# Editing a Minibinder Helix Against D-Aminoacyl-tRNA Deacylase

## The starting design

The target is a bacterial D-aminoacyl-tRNA deacylase, an enzyme that removes wrongly attached D-amino acids from tRNA. The binder is a minibinder of 78 residues. Structures and binding verdicts alike are computed here; nothing has been measured.

Target sequence: MRALIQRVHRAEVRCESGPVNRIGRGYLVLLGIHGQDGPEEVRALARRIATLRLMPDAKGVMNLGLLEMNGPSAGEHADGPEGQAGEVLLVSQFTLFADARRGRRPYYGNAAPPEMAIPLYEAMAAALRAEGVGVACGVFGDHMDLGIEADGPVTVLLDTDELSRQ

Starting binder sequence: MVRVIYSKDKRVRAEISLDPKTMTLRARAEDLETGEVREIESNASNEKAHNVAIIIFEGDYGVPEDELKKAISEVLSS

In the modelled complex, the binder lays its first helix against helices of the target. Binder Ile55 sits in the middle, against the target's Pro39, Val42, Arg43, Ala123 and Ala127. Binder Lys48, Asn51 and Val52 cover Pro39, with Val52 also reaching Pro119, while Ile56 rests on Glu122 and Ala123.

Charged pairs surround this greasy core. Binder Glu58 and Glu65 both form salt bridges with the target's Arg43, Asp60 pairs with Arg129, and Arg38, on a strand, pairs with Glu122. This design is the first template; a mutant replaces it only when predicted to bind better.

## Ile55→Gly

The Ile55→Gly mutant should bind the target much less avidly than the template, by prediction. Ile55 fills the center of the interface, touching five target residues. Glycine has no side chain to replace it, and the model no longer places the binder with confidence. The likely reason is the loss of greasy surface. The template is unchanged.

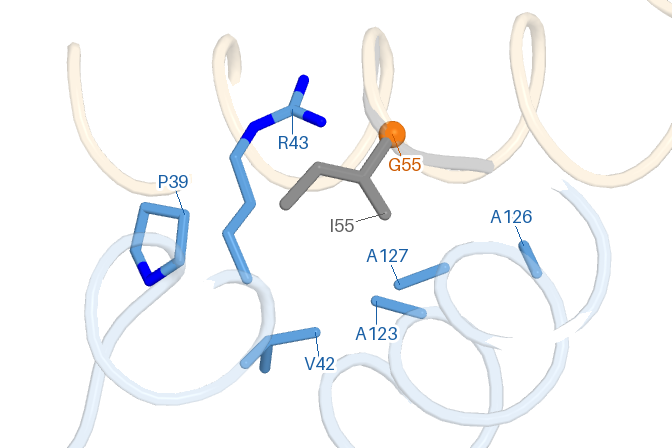
Ile55→Gly laid onto the earlier pose, near target Pro39, Val42, Arg43 and Ala123; old side chain gray, new one orange, target residues blue. These views use one predicted model apiece and draw its polar contacts as dashes; the text goes by what most predictions agree on, which may be fewer bonds.

## Ile56→Glu with Asp60→Asn

By the model's reckoning, the Ile56→Glu, Asp60→Asn mutant is a much weaker binder than the template. Ile56 had rested on the target's Glu122 and Ala123, and Asp60 had touched Ala126 and paired with Arg129. No reliable placement remains. A new acid beside Glu122 would probably be repelled, but the two edits came together, so neither can be blamed alone. The template stays.

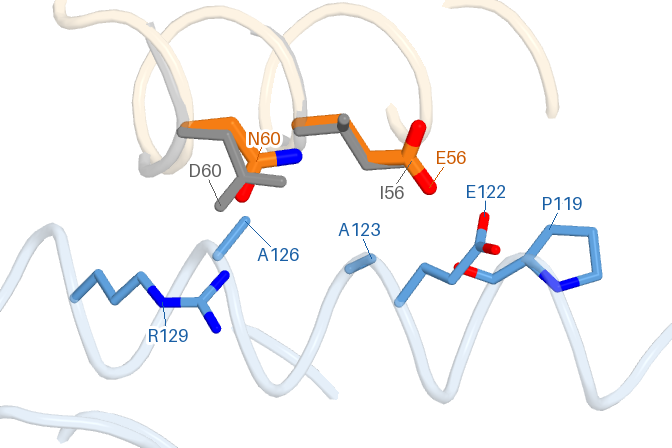
Ile56→Glu and Asp60→Asn laid onto the earlier pose, with target Glu122, Ala123, Ala126 and Arg129.

## Val52→Trp with Ile56→Trp

For binding to the target, Val52→Trp with Ile56→Trp is predicted to be strongly detrimental. In the template, Val52 lies against the target's Pro39 and Pro119, and Ile56 against Glu122 and Ala123. Tryptophan is greasy too, but far larger, and two at once may be more than the space allows. The modelled pose becomes uncertain, and the pair is not carried forward.

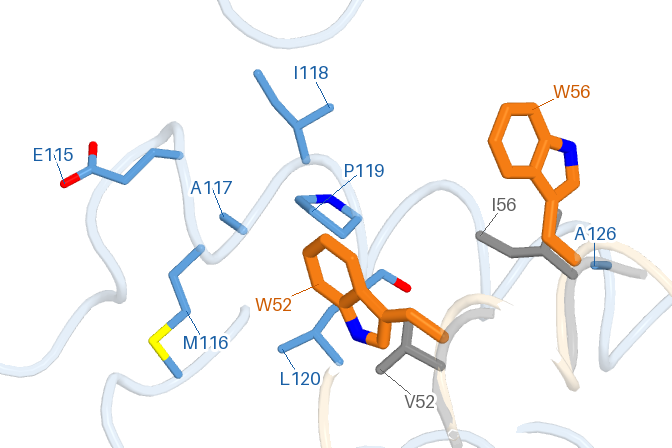
Val52→Trp and Ile56→Trp laid onto the earlier pose, with target residues including Pro119, Leu120 and Ala126.

## Glu65→Leu

The Glu65→Leu mutant is predicted to bind the target far less avidly than the template. Glu65, on the binder's second helix, forms a salt bridge with the target's Arg43. Leucine carries no charge and cannot keep that bridge, which plausibly explains why the model loses confidence in the pose. Glu65 remains in the template.

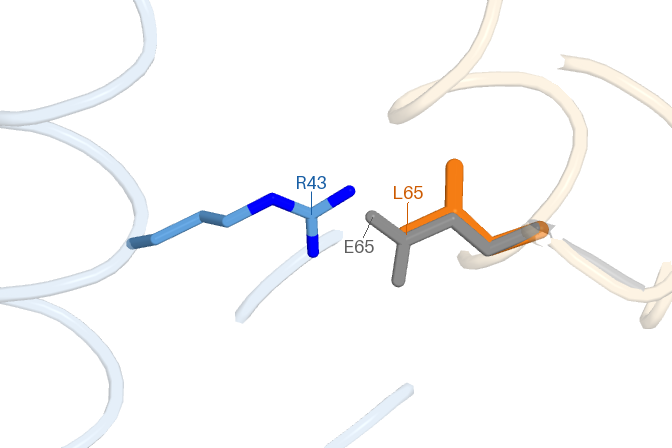
Glu65→Leu laid onto the earlier pose, facing target Arg43.

## Gly59→Ile

By the model's reckoning, the Gly59→Ile mutant is a much weaker binder than the template. Gly59 only grazes the target's Ala126, Arg129 and Ala130, so little contact is there to lose. The inference is about room: isoleucine adds a branched side chain where the helix passes close to the target. The binder's placement is no longer dependable, and glycine is kept.

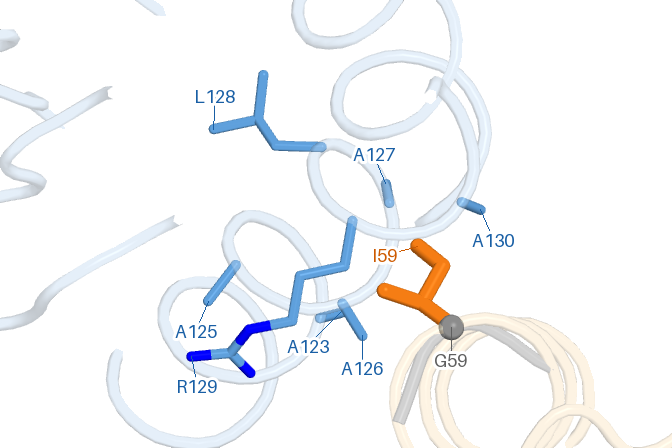
Gly59→Ile laid onto the earlier pose, with target Ala126, Arg129 and Ala130 among the residues drawn.

## Arg38→Met

For binding to the target, Arg38→Met is predicted to be strongly detrimental. Arg38 reaches from its strand to form a salt bridge with the target's Glu122. Methionine is long and flexible but uncharged, so it cannot replace that attraction, the probable cause of the poorly defined pose. The template keeps its arginine.

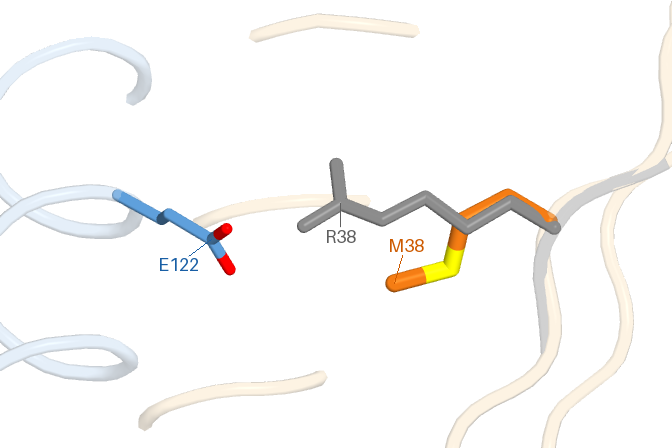
Arg38→Met laid onto the earlier pose, facing target Glu122.

## Ile55→Tyr

The Ile55→Tyr mutant should, on the model's evidence, bind the target much less avidly than the template. The edit returns to the central position, among the target's Pro39, Val42, Arg43, Ala123 and Ala127. Tyrosine offers plenty of surface, but it is bulkier than isoleucine and carries a polar hydroxyl; either may suit this greasy site badly. No trustworthy pose emerges, and Ile55 stays.

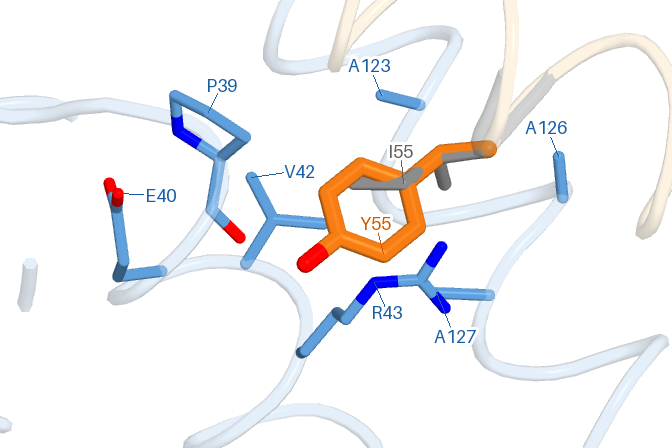
Ile55→Tyr laid onto the earlier pose, with target Pro39, Val42, Arg43, Ala123 and Ala127.

## Val52→Ala with Glu65→Asp

By the model's reckoning, the Val52→Ala, Glu65→Asp mutant is a much weaker binder than the template. Val52 had covered the target's Pro39 and Pro119, and Glu65 had bridged to Arg43. Both replacements keep the chemical character but are shorter, so each may reach its partner less well. The pose is left unsettled, and the pair cannot show which edit matters more. Neither is adopted.

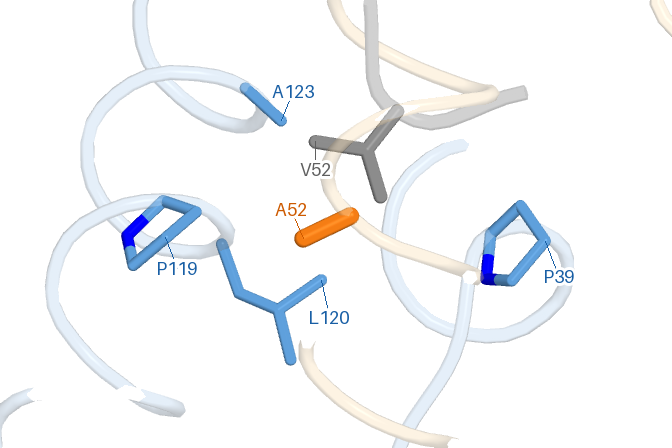
Val52→Ala, with target Pro39, Pro119, Leu120 and Ala123.

## Gly59→Phe

For binding to the target, Gly59→Phe is predicted to be strongly detrimental. The template's glycine makes only slight contact with the target's Ala126, Arg129 and Ala130. Phenylalanine places a large aromatic ring at this close approach, and crowding is again the likeliest explanation for an unreliable pose. The template is retained.

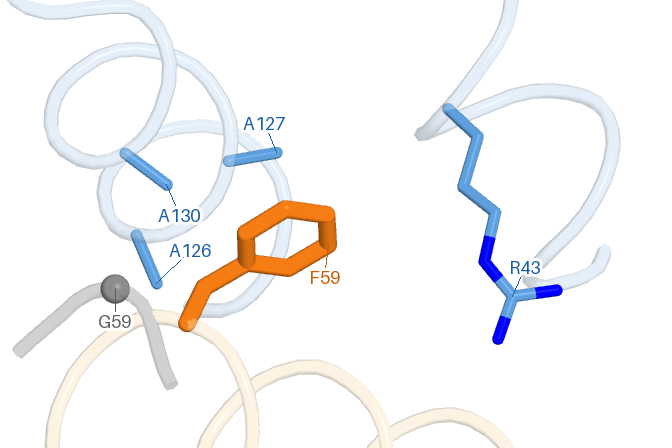
Gly59→Phe, with target Arg43, Ala126, Ala127 and Ala130.

## Gly59→Pro

The Gly59→Pro mutant is expected to bind the target far less avidly than the template. The same faint contacts with the target's Ala126, Arg129 and Ala130 are at stake. Proline is smaller than phenylalanine, but it fits poorly inside a helix, so the binder's own shape may suffer as well. The model finds no firm placement, and Gly59 persists.

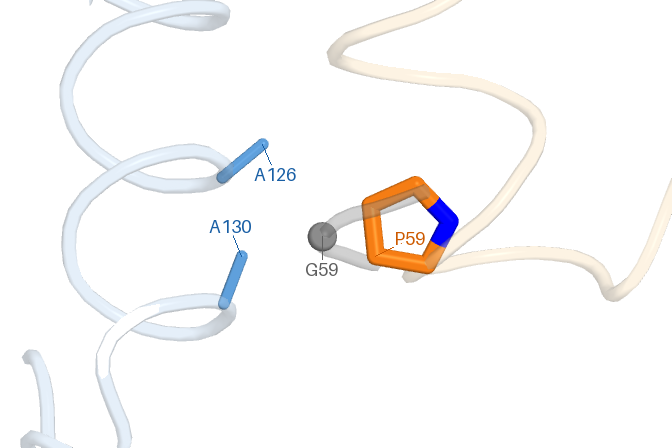
Gly59→Pro, with target Ala126 and Ala130.

## Ile55→Gln

By the model's reckoning, the Ile55→Gln mutant is a much weaker binder than the template. Glutamine has length enough to make contact, but its polar end is a poor match for the greasy surface around the target's Pro39, Val42 and the alanines at 123 and 127. That mismatch probably contributes to the loss of a confident pose. The isoleucine is kept.

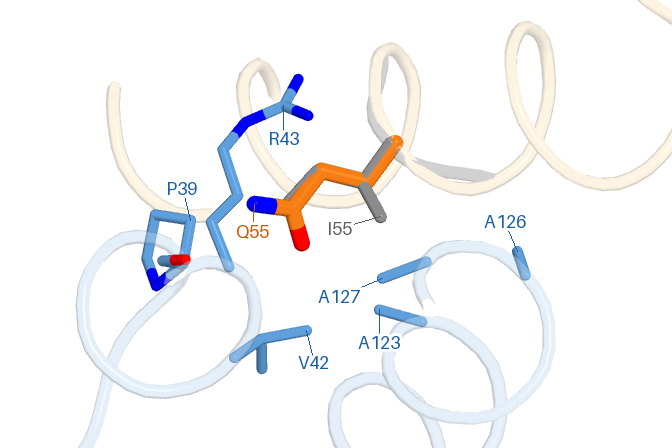
Ile55→Gln laid onto the earlier pose, with target Pro39, Val42, Arg43, Ala123 and Ala127.

## Ile55→Arg

For binding to the target, Ile55→Arg is predicted to be strongly detrimental. The isoleucine touches the target's Arg43 as well as its greasy neighbors. An arginine here would bring positive charge toward positive charge, and would bury poorly among nonpolar residues. The placement is again uncertain, and the template continues unaltered.

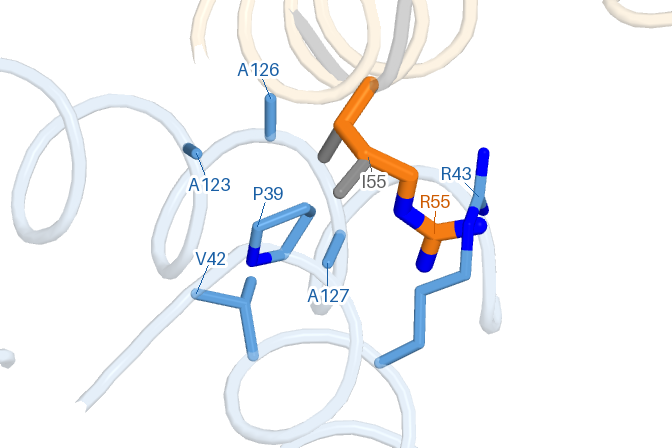
Ile55→Arg laid onto the earlier pose, with target Pro39, Val42, Arg43, Ala123 and Ala127.

## Glu41→Thr with Asn51→Glu

The Glu41→Thr, Asn51→Glu mutant should bind the target far more avidly than the template, according to the prediction. Binder residue 41, on a strand, has no steady contact with the target before or after. Residue 51 lies against the target's Pro39 in both forms. The listed contacts therefore do not explain the large gain, and it cannot be assigned to either edit. Both are carried forward in the new template.

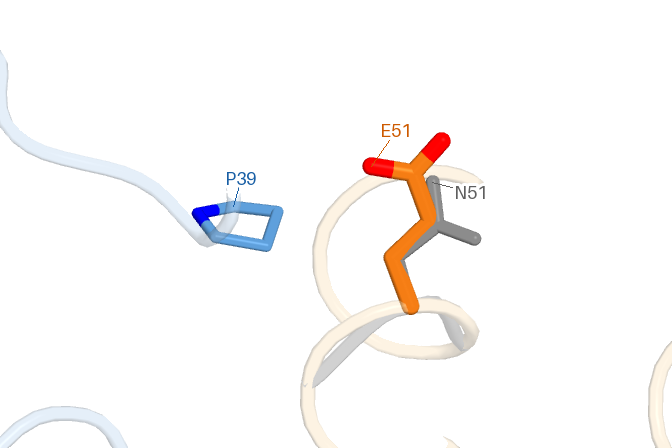
Asn51→Glu, beside target Pro39.

## Asp60→Asn

By the model's reckoning, the Asp60→Asn mutant is a stronger binder than the template. Residue 60 still rests on the target's Ala126, but its salt bridge with Arg129 becomes a hydrogen bond. Giving up a charged pair would not obviously help, so the contacts leave the gain unexplained. This edit also appeared beside Ile56→Glu in a failed mutant; its success here, though in a different template, hints that it was not the main fault there. Asn60 joins the template.

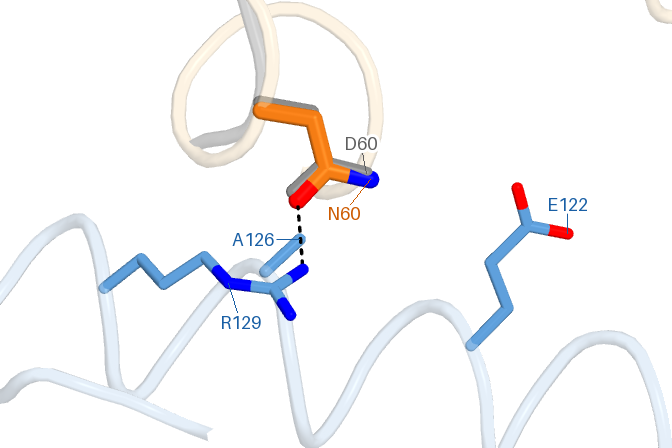
Asp60→Asn, with target Glu122, Ala126 and Arg129.

## Glu58→His

For binding to the target, Glu58→His is predicted to be beneficial. In the current template, Glu58 merely brushes the target's Arg43, no longer forming the salt bridge seen at the start. His58 instead lightly touches Ala130. Elsewhere, binder Lys69 now sits near Arg43, an unfavorable meeting of like charges. None of this accounts for the improvement. His58 enters the template.

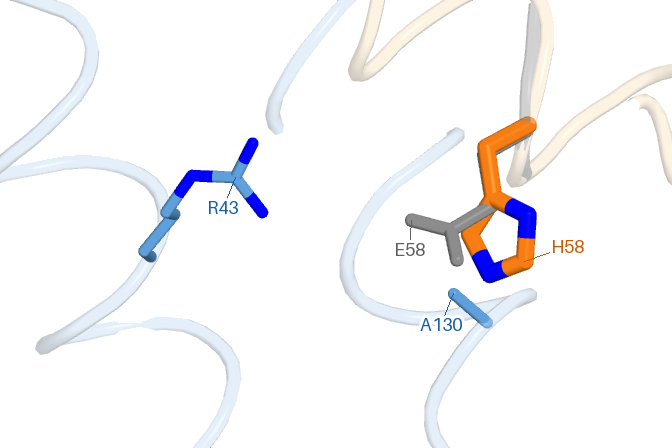
Glu58→His, with target Arg43 and Ala130.

## Phe57→Met with Glu65→Asp

The Phe57→Met, Glu65→Asp mutant is predicted to bind the target less avidly than the template. Residue 57 has no steady contact with the target in either form. Glu65 loses its salt bridge with the target's Arg43 on becoming aspartate, perhaps because the shorter side chain falls short. That lost bridge is a reasonable suspect, though the edits were not separated. The template holds.

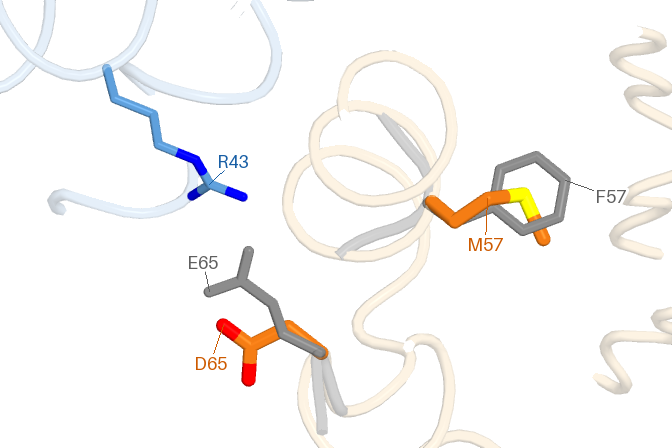
Phe57→Met and Glu65→Asp, with target Arg43.

## Ile55→Val

By the model's reckoning, the Ile55→Val mutant is a weaker binder than the template. Valine is greasy and branched like isoleucine, only smaller. It still touches the target's Arg43, Ala123 and Ala127 but gives up Pro39 and Val42, a loss that fits its smaller size. Ile55 is retained.

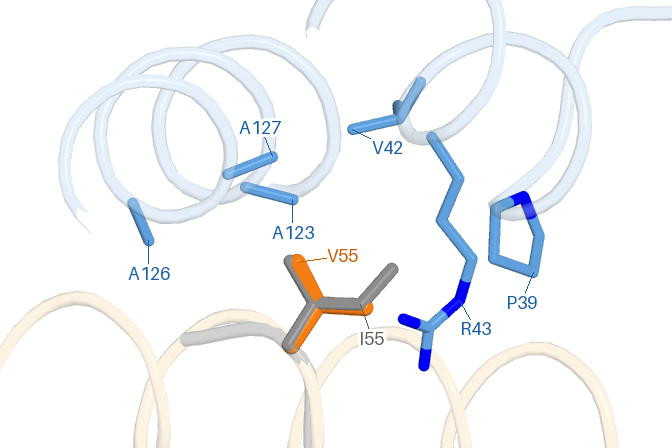
Ile55→Val, with target Pro39, Val42, Arg43, Ala123 and Ala127.

## His58→Met with Asn60→Phe

For binding to the target, His58→Met with Asn60→Phe is predicted to be strongly detrimental. His58 makes only light contact with the target's Ala130, whereas Asn60 rests on Ala126 and hydrogen-bonds to Arg129. Phenylalanine cannot offer that side-chain hydrogen bond, which may matter, but the paired edits leave the cause open. The pose loses its certainty, and the template stands.

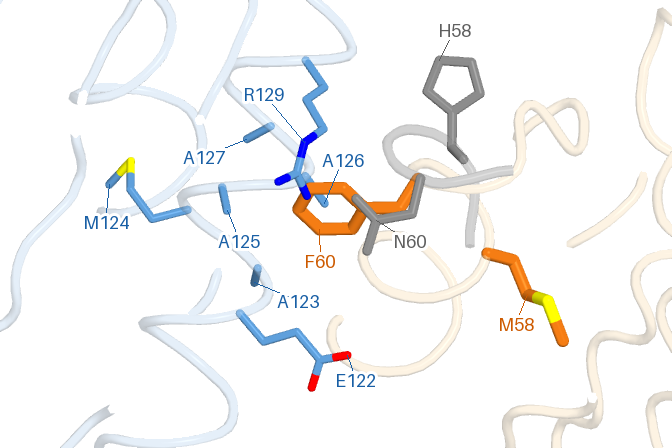
His58→Met and Asn60→Phe laid onto the earlier pose, with target Glu122, Ala126 and Arg129 among the residues drawn.

## The final design

The best design overall is the Glu58→His mutant, which also carries Glu41→Thr, Asn51→Glu and Asp60→Asn. It is predicted to bind far better than the starting design, through a confidently modelled interface. There, binder Glu51 both covers the target's Pro39 and forms a salt bridge with Arg43.

Final binder sequence: MVRVIYSKDKRVRAEISLDPKTMTLRARAEDLETGEVREITSNASNEKAHEVAIIIFHGNYGVPEDELKKAISEVLSS

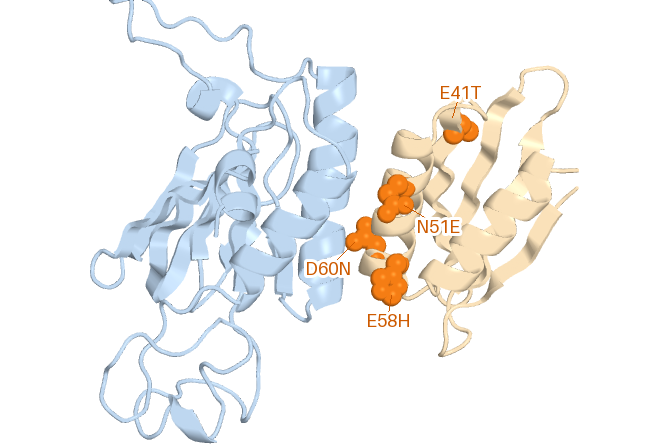
The whole final complex, target pale blue and binder pale orange, with side chains that differ from the start shown as orange spheres.

## What this target wants from a binder

The predictions favor a greasy helix face ringed by well-matched charges. Position 55 is its center and calls for isoleucine: valine is modelled as weaker, and glycine, tyrosine, glutamine and arginine as much weaker. Positions 52 and 56 appear to want mid-sized greasy side chains against the target's Pro39, Pro119 and Ala123, though their replacements were tried only in pairs.

At position 59, where the helix passes close to the target, glycine is favored; isoleucine, phenylalanine and proline all fare far worse. Arg38 is worth keeping opposite the target's Glu122, and Glu65 opposite its Arg43. Leucine at 65 is strongly disfavored, and aspartate appears only in weaker pairs.

Around the edge, asparagine at 60 and histidine at 58 are favored over the original acids, for reasons the contacts do not reveal. Glutamate at 51 belongs to the most improved pair, but its own share is unknown. What the predictions advise against is polarity or charge at the greasy center, bulk at the glycine, and the loss of a charged partner for Glu122 or Arg43. Lys69, near Arg43, remains an untested weak point.